The target was a MoaD/ThiS family protein from Bacteroidota.

Target sequence: MKIHVYARLKDYFQPEFEVAGEHVRNTDELKALLLTLNDKAGEILSSCRFAVEEGFIDNEFKLNEYDTVVIIPPSSGG

Starting nanobody, numbered sequentially: QVQLQESGGGLVQAGGSLRLSCAASGSTDSIDLMGWYRQAPGKEREFVAGILTSGFTHYADSVKGRFTISRDNDTVYLQMNSLKPEDTAVYYCAADTDPDFEDEESYDYWGQGTQVTVSS

Here is the predicted structure of the unmutated complex.
Amino acid sequence: MKIHVYARLKDYFQPEFEVAGEHVRNTDELKALLLTLNDKAGEILSSCRFAVEEGFIDNEFKLNEYDTVVIIPPSSGG
Amino acid sequence: QVQLQESGGGLVQAGGSLRLSCAASGSTDSIDLMGWYRQAPGKEREFVAGILTSGFTHYADSVKGRFTISRDNDTVYLQMNSLKPEDTAVYYCAADTDPDFEDEESYDYWGQGTQVTVSS
């Protein structure tokens, strides 16, 4: 599963990376996996929007291991 | 520094098509989002479409299904089909290093704009 992170998420993760996606089936499970990579990301991940090729998704969307997931935090303001 | 150069604007009849281009130059490695805004006379500037470096696209509801944004390296295109008189505006290319598609003030770089006029 390929992950792209943007904005302030780059303070916590590499801009592009892969995770073992065969056990990640929804956004809640993806957040849990990402927290194992950086346990300081909990607050920002809770407010992020997730997207795949089909568009923005919620936790009802079924992820698969070949998806590319884009993670966008809320605007930093201004 | 980043510079954005727009092209492809013009006059077209309703139902017609135009293709806008925006070429980014300079220190482009930090750009995560490129997109298009438009401003009609007497109206606020509004988001049209944006594309991330991942290839993910987002559209304003008013153009969805008629406009297609695409990217080739540091050049972004806006294919505008089924144009309506309501699409008449100055179209601005914009780029953002901290992406928020619809937050106009988050965009760090702006083109000078290209006029699109759709006659009835």

All structures and binding effects described here were predicted by computation, and none was measured.

The first candidate combined p.Phe56Ser in the binder's CDR2 loop with p.Phe101Met in CDR3, and its predicted engagement with the target faded. Both replacements removed aromatic rings, but neither the candidate nor its parent, the starting design, could be placed reliably on the target, so no lost contact could be identified.

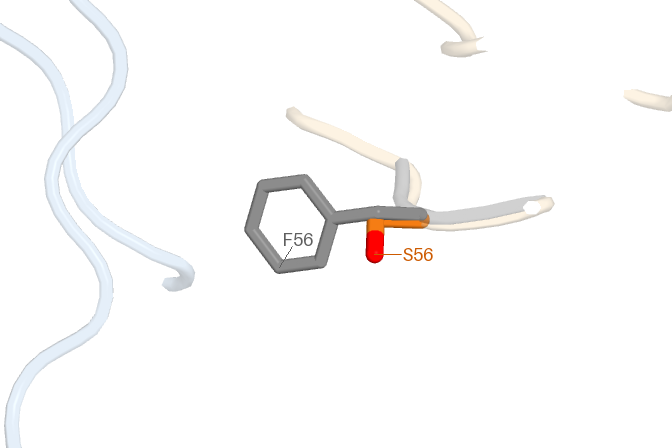
The site of p.Phe56Ser, with the parent laid onto the new pose and no target residue near enough to draw; close-ups show old side chains in gray, new ones in orange and target residues in blue. In every panel, a dashed line is a polar contact in that particular model; only those that persist from model to model count as bonds in the text.

With the parent as the baseline, p.Asp32Gly in CDR1 together with p.Phe101Gln lowered predicted affinity. The binder gave up a negative charge and a hydrophobic ring, and its position remained uncertain.

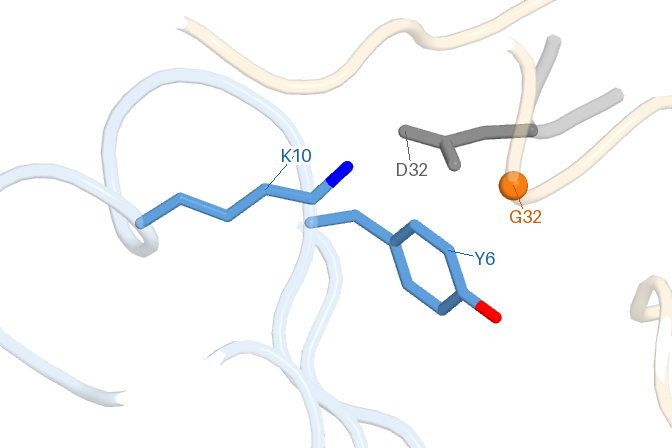
The p.Asp32Gly replacement beside target Tyr6 and Lys10.

Candidate p.Ser54Asn was predicted to be affinity-lowering. It exchanged a small CDR2 hydroxyl for a larger amide, with no dependable structure to explain the cost.

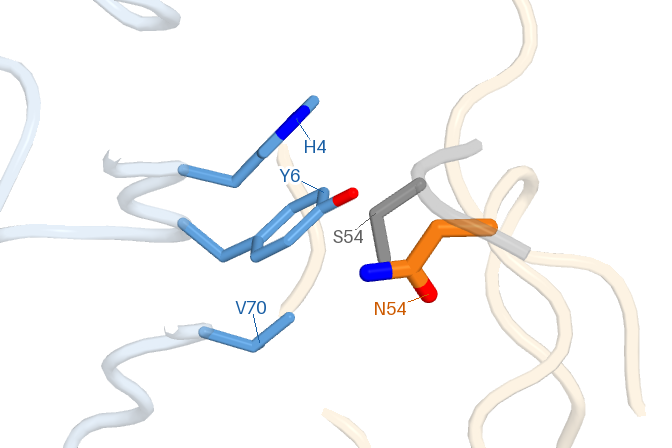
The p.Ser54Asn replacement with target His4, Tyr6 and Val70.

With p.Ser54Thr and p.Phe56Ile, modelled engagement weakened. Both new side chains branch next to the backbone and may have constrained CDR2, although the binding geometry stayed unresolved.

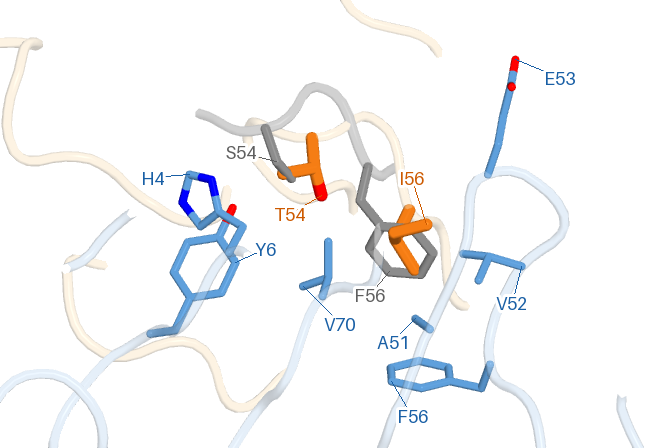
The p.Ser54Thr and p.Phe56Ile replacements among target residues including His4, Tyr6, Phe56 and Val70.

Relative to the parent, p.Ser54Pro with p.Pro99Asp reduced computed affinity. CDR2 gained a rigid proline while CDR3 traded one for a charge, and the two effects could not be separated.

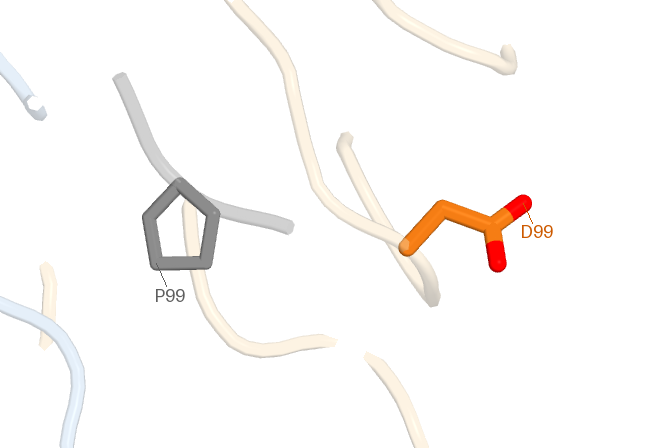
The site of p.Pro99Asp, with the parent laid onto the new pose and no target residue within drawing range.

The pairing of p.Thr53Leu in CDR2 with p.Pro99Met was classed as affinity-lowering in the prediction. Added hydrophobic bulk at these positions did not settle the binder onto the target.

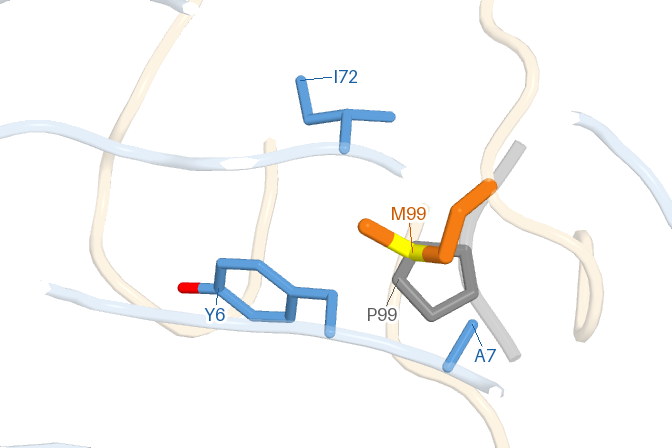
The p.Pro99Met replacement with target Tyr6, Ala7 and Ile72.

The p.Pro99Gly candidate's engagement was expected to remain about steady. Loosening CDR3 produced no trustworthy binding arrangement either, and the starting design remained the parent.

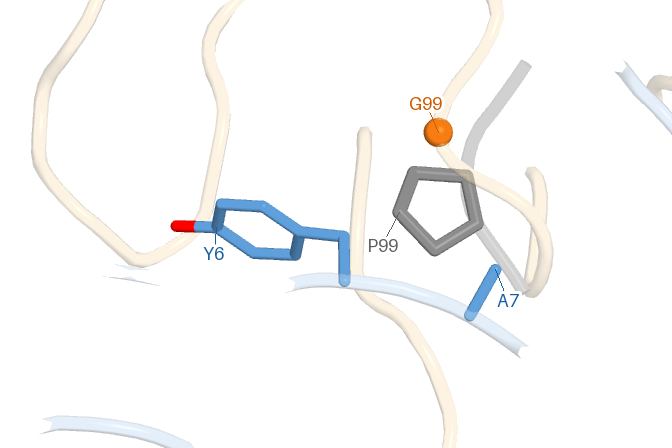
The p.Pro99Gly replacement beside target Tyr6 and Ala7.

Against that baseline, p.Ser54Leu with p.Asp100Gln raised predicted affinity, and the candidate became the parent. A well-defined complex emerged. Binder Leu54 lay against target His4 and Tyr6 and formed a backbone hydrogen bond to Tyr6. In CDR3, Gln100 hydrogen-bonded to the backbone of target Pro73 and rested against Ser75.

Leucine offers neighboring rings a nonpolar surface that serine lacks, while glutamine reaches farther than aspartate and can donate a hydrogen bond to a backbone carbonyl. Either could have helped, but neither replacement was tested alone.

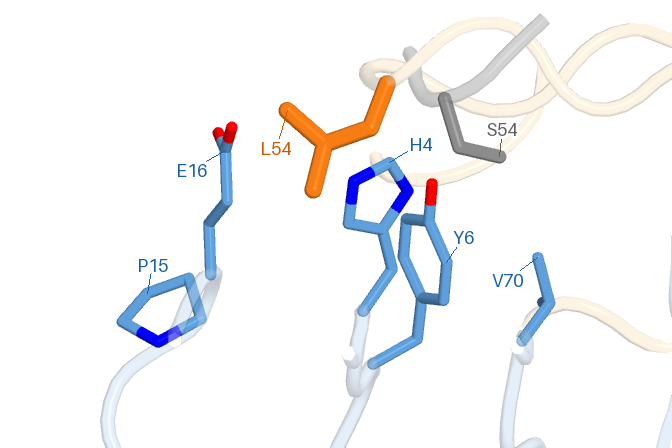
The p.Ser54Leu replacement with target His4, Tyr6, Pro15, Glu16 and Val70.

When p.Asp32Glu and p.Phe56Asn were introduced, predicted engagement fell sharply. In the parent, binder Asp32 had touched target Tyr6, hydrogen-bonded to the backbone of Ala7 and formed a salt bridge with Lys10. Binder Phe56 had covered a patch made of Ala51, Gly55, Val70 and the target's own Phe56. The candidate could no longer be positioned reliably. Glutamate's extra methylene may have misaligned the polar contacts, and asparagine probably suited the nonpolar patch poorly, though their shares in the loss were unknown.

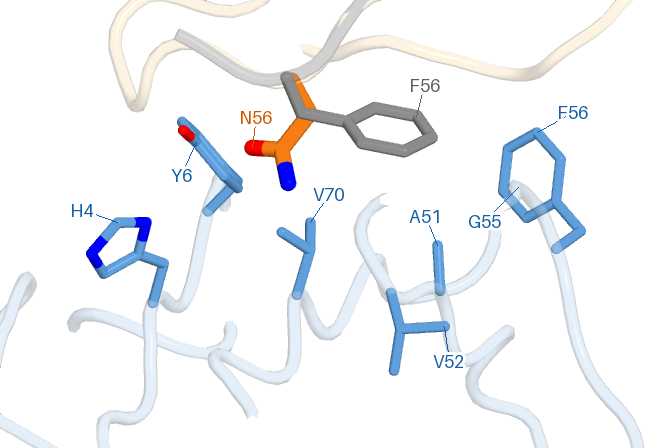
The p.Phe56Asn replacement laid onto the parent's pose, with target residues including Ala51, Gly55, Phe56 and Val70.

Compared with the parent, p.Leu54Ile greatly lowered computed affinity. The defined complex, including the fit of binder Leu54 against target His4 and Tyr6, was lost. Because the two side chains are isomers, shape was the likely cause: isoleucine branches closer to the main chain, where it may have disturbed both the packing and the backbone hydrogen bond.

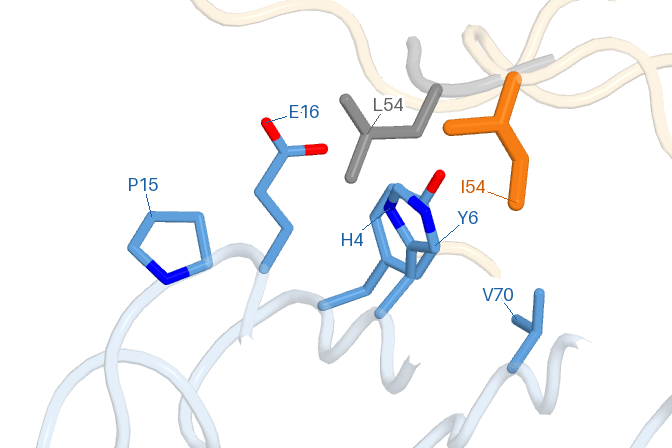
The p.Leu54Ile replacement among target residues including His4, Tyr6 and Glu16.

Candidate p.Pro99Ala was predicted to be affinity-enhancing and was carried forward. Binder Pro99 had only grazed target Tyr6, Ala7 and Ile72, and alanine made similarly faint contact with Tyr6, Arg49 and Ile72. Elsewhere, binder Leu52 lost its packing against target Ile72. These contacts did not explain the gain. Since glycine had been neutral in an earlier parent, alanine perhaps offered a useful balance between rigidity and freedom.

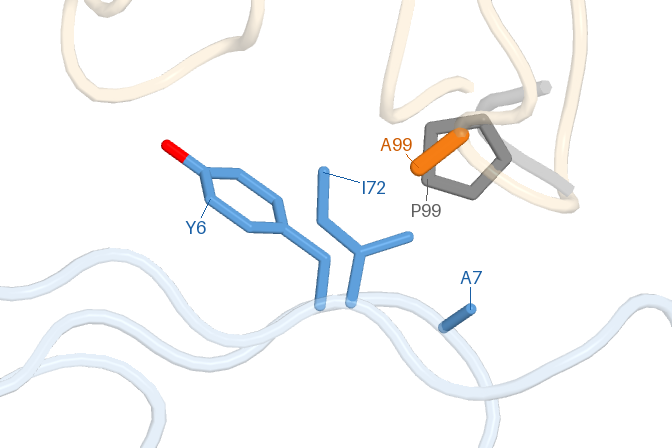
The p.Pro99Ala replacement with target Tyr6, Ala7 and Ile72.

With p.Leu54Pro and p.Ala99Asp, modelled engagement dropped steeply and the binder's placement became uncertain. Proline lacks both leucine's reach and a backbone amide hydrogen, which may have undone the contacts with target His4 and Tyr6. Aspartate, meanwhile, brought a charge near target Tyr6 and Ile72, and any attraction to Arg49 was evidently too little to rescue the pair.

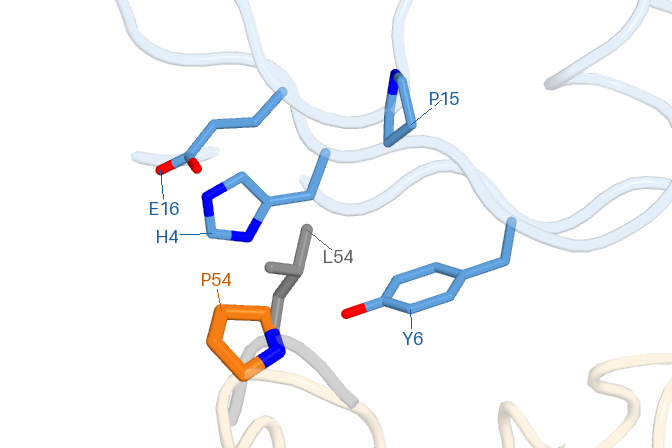
The p.Leu54Pro replacement laid onto the parent's pose, with target His4, Tyr6, Pro15 and Glu16.

Set against the parent, p.Phe56Gly cut predicted affinity severely and left no reliable complex. It deleted the binder ring that had covered target Ala51, Gly55, Phe56 and Val70. As a single replacement, it isolated the importance of this position, probably through lost nonpolar burial and perhaps a looser loop.

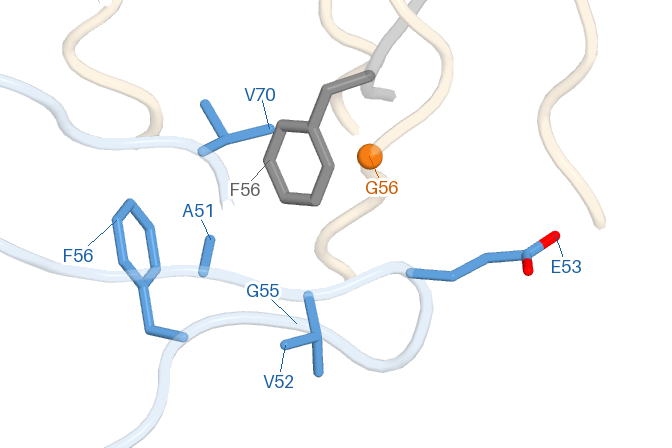
The p.Phe56Gly replacement among target residues including Ala51, Gly55, Phe56 and Val70.

The combination of p.Phe56Met and p.Ala99Leu was computed to be strongly affinity-lowering, with no settled binding geometry. Flexible methionine may have covered the target patch less well than a flat ring, or leucine may have crowded the space beside target Tyr6 and Ile72 where alanine had fitted.

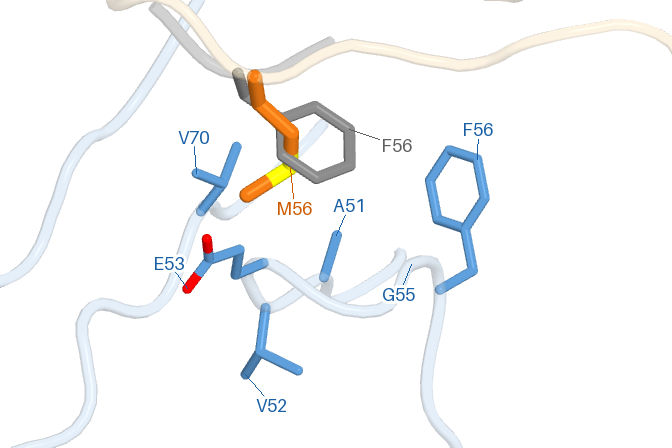
The p.Phe56Met replacement with target residues including Ala51, Gly55, Phe56 and Val70.

With p.Asp96Asn and p.Thr97Ser in CDR3, predicted engagement intensified greatly, and both replacements were kept. Binder position 96 made no lasting target contact before or after, and position 97 merely brushed target Ala7 in both forms. Direct contacts therefore did not account for the result. Removing a charge and a methyl group from this acidic loop may have favored its bound shape.

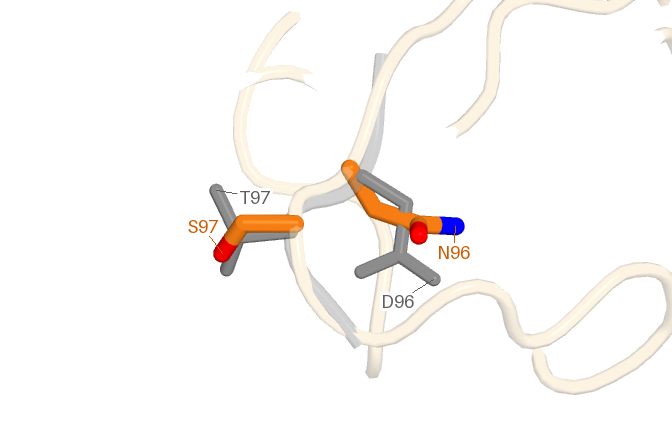
The p.Asp96Asn and p.Thr97Ser replacements, with no target residue close enough to draw.

With the new parent as the baseline, p.Phe56Pro and p.Asp103Tyr lowered expected affinity by a wide margin, and the binder lost its defined placement. Proline took the aromatic ring off the target's nonpolar patch, while tyrosine added bulk in CDR3 where Asp103 had only skimmed target Ser75. The earlier glycine result at position 56 suggested that losing the ring could have been enough.

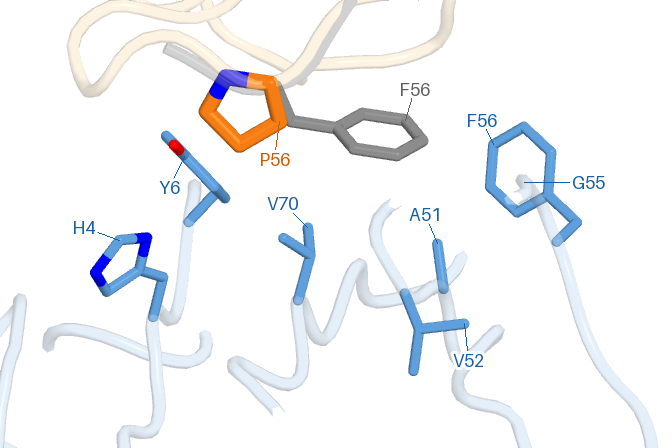
The p.Phe56Pro replacement laid onto the parent's pose, with target residues including Ala51, Gly55, Phe56 and Val70.

The best design overall carried p.Ser54Leu, p.Asp96Asn, p.Thr97Ser, p.Pro99Ala and p.Asp100Gln. It was predicted to bind far better than the starting nanobody, through a confidently modelled interface.

Final sequence: QVQLQESGGGLVQAGGSLRLSCAASGSTDSIDLMGWYRQAPGKEREFVAGILTLGFTHYADSVKGRFTISRDNDTVYLQMNSLKPEDTAVYYCAANSDAQFEDEESYDYWGQGTQVTVSS

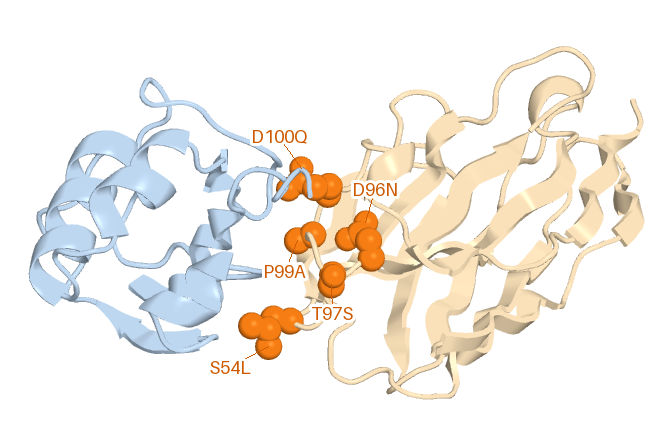
The whole final complex, with the target in pale blue, the binder in pale orange and side chains that differ from the start as orange spheres.

For this target, the predictions favored a nonpolar CDR2 of precise shape. Binder Leu54 met target His4, Tyr6 and Glu16 and kept its backbone hydrogen bond to Tyr6, while binder Leu52 lay against Tyr6 and, once more, Ile72. The binder's Phe56 covered the patch of Ala51, Gly55, Phe56 and Val70, and its His58 and Phe101 also pressed against the target's Phe56.

Around this core, the favored design used polar side chains: binder Asp32 for target Lys10 and the Ala7 backbone, Asp98 for target Ser76, and Gln100 for the target's Pro73 backbone. The predictions also preferred a small alanine at binder position 99, beside target Tyr6, and the pair Asn96 and Ser97, despite their scant contact. They argued most clearly against removing the binder's ring at position 56 or exchanging its Leu54, even for so close a relative as isoleucine.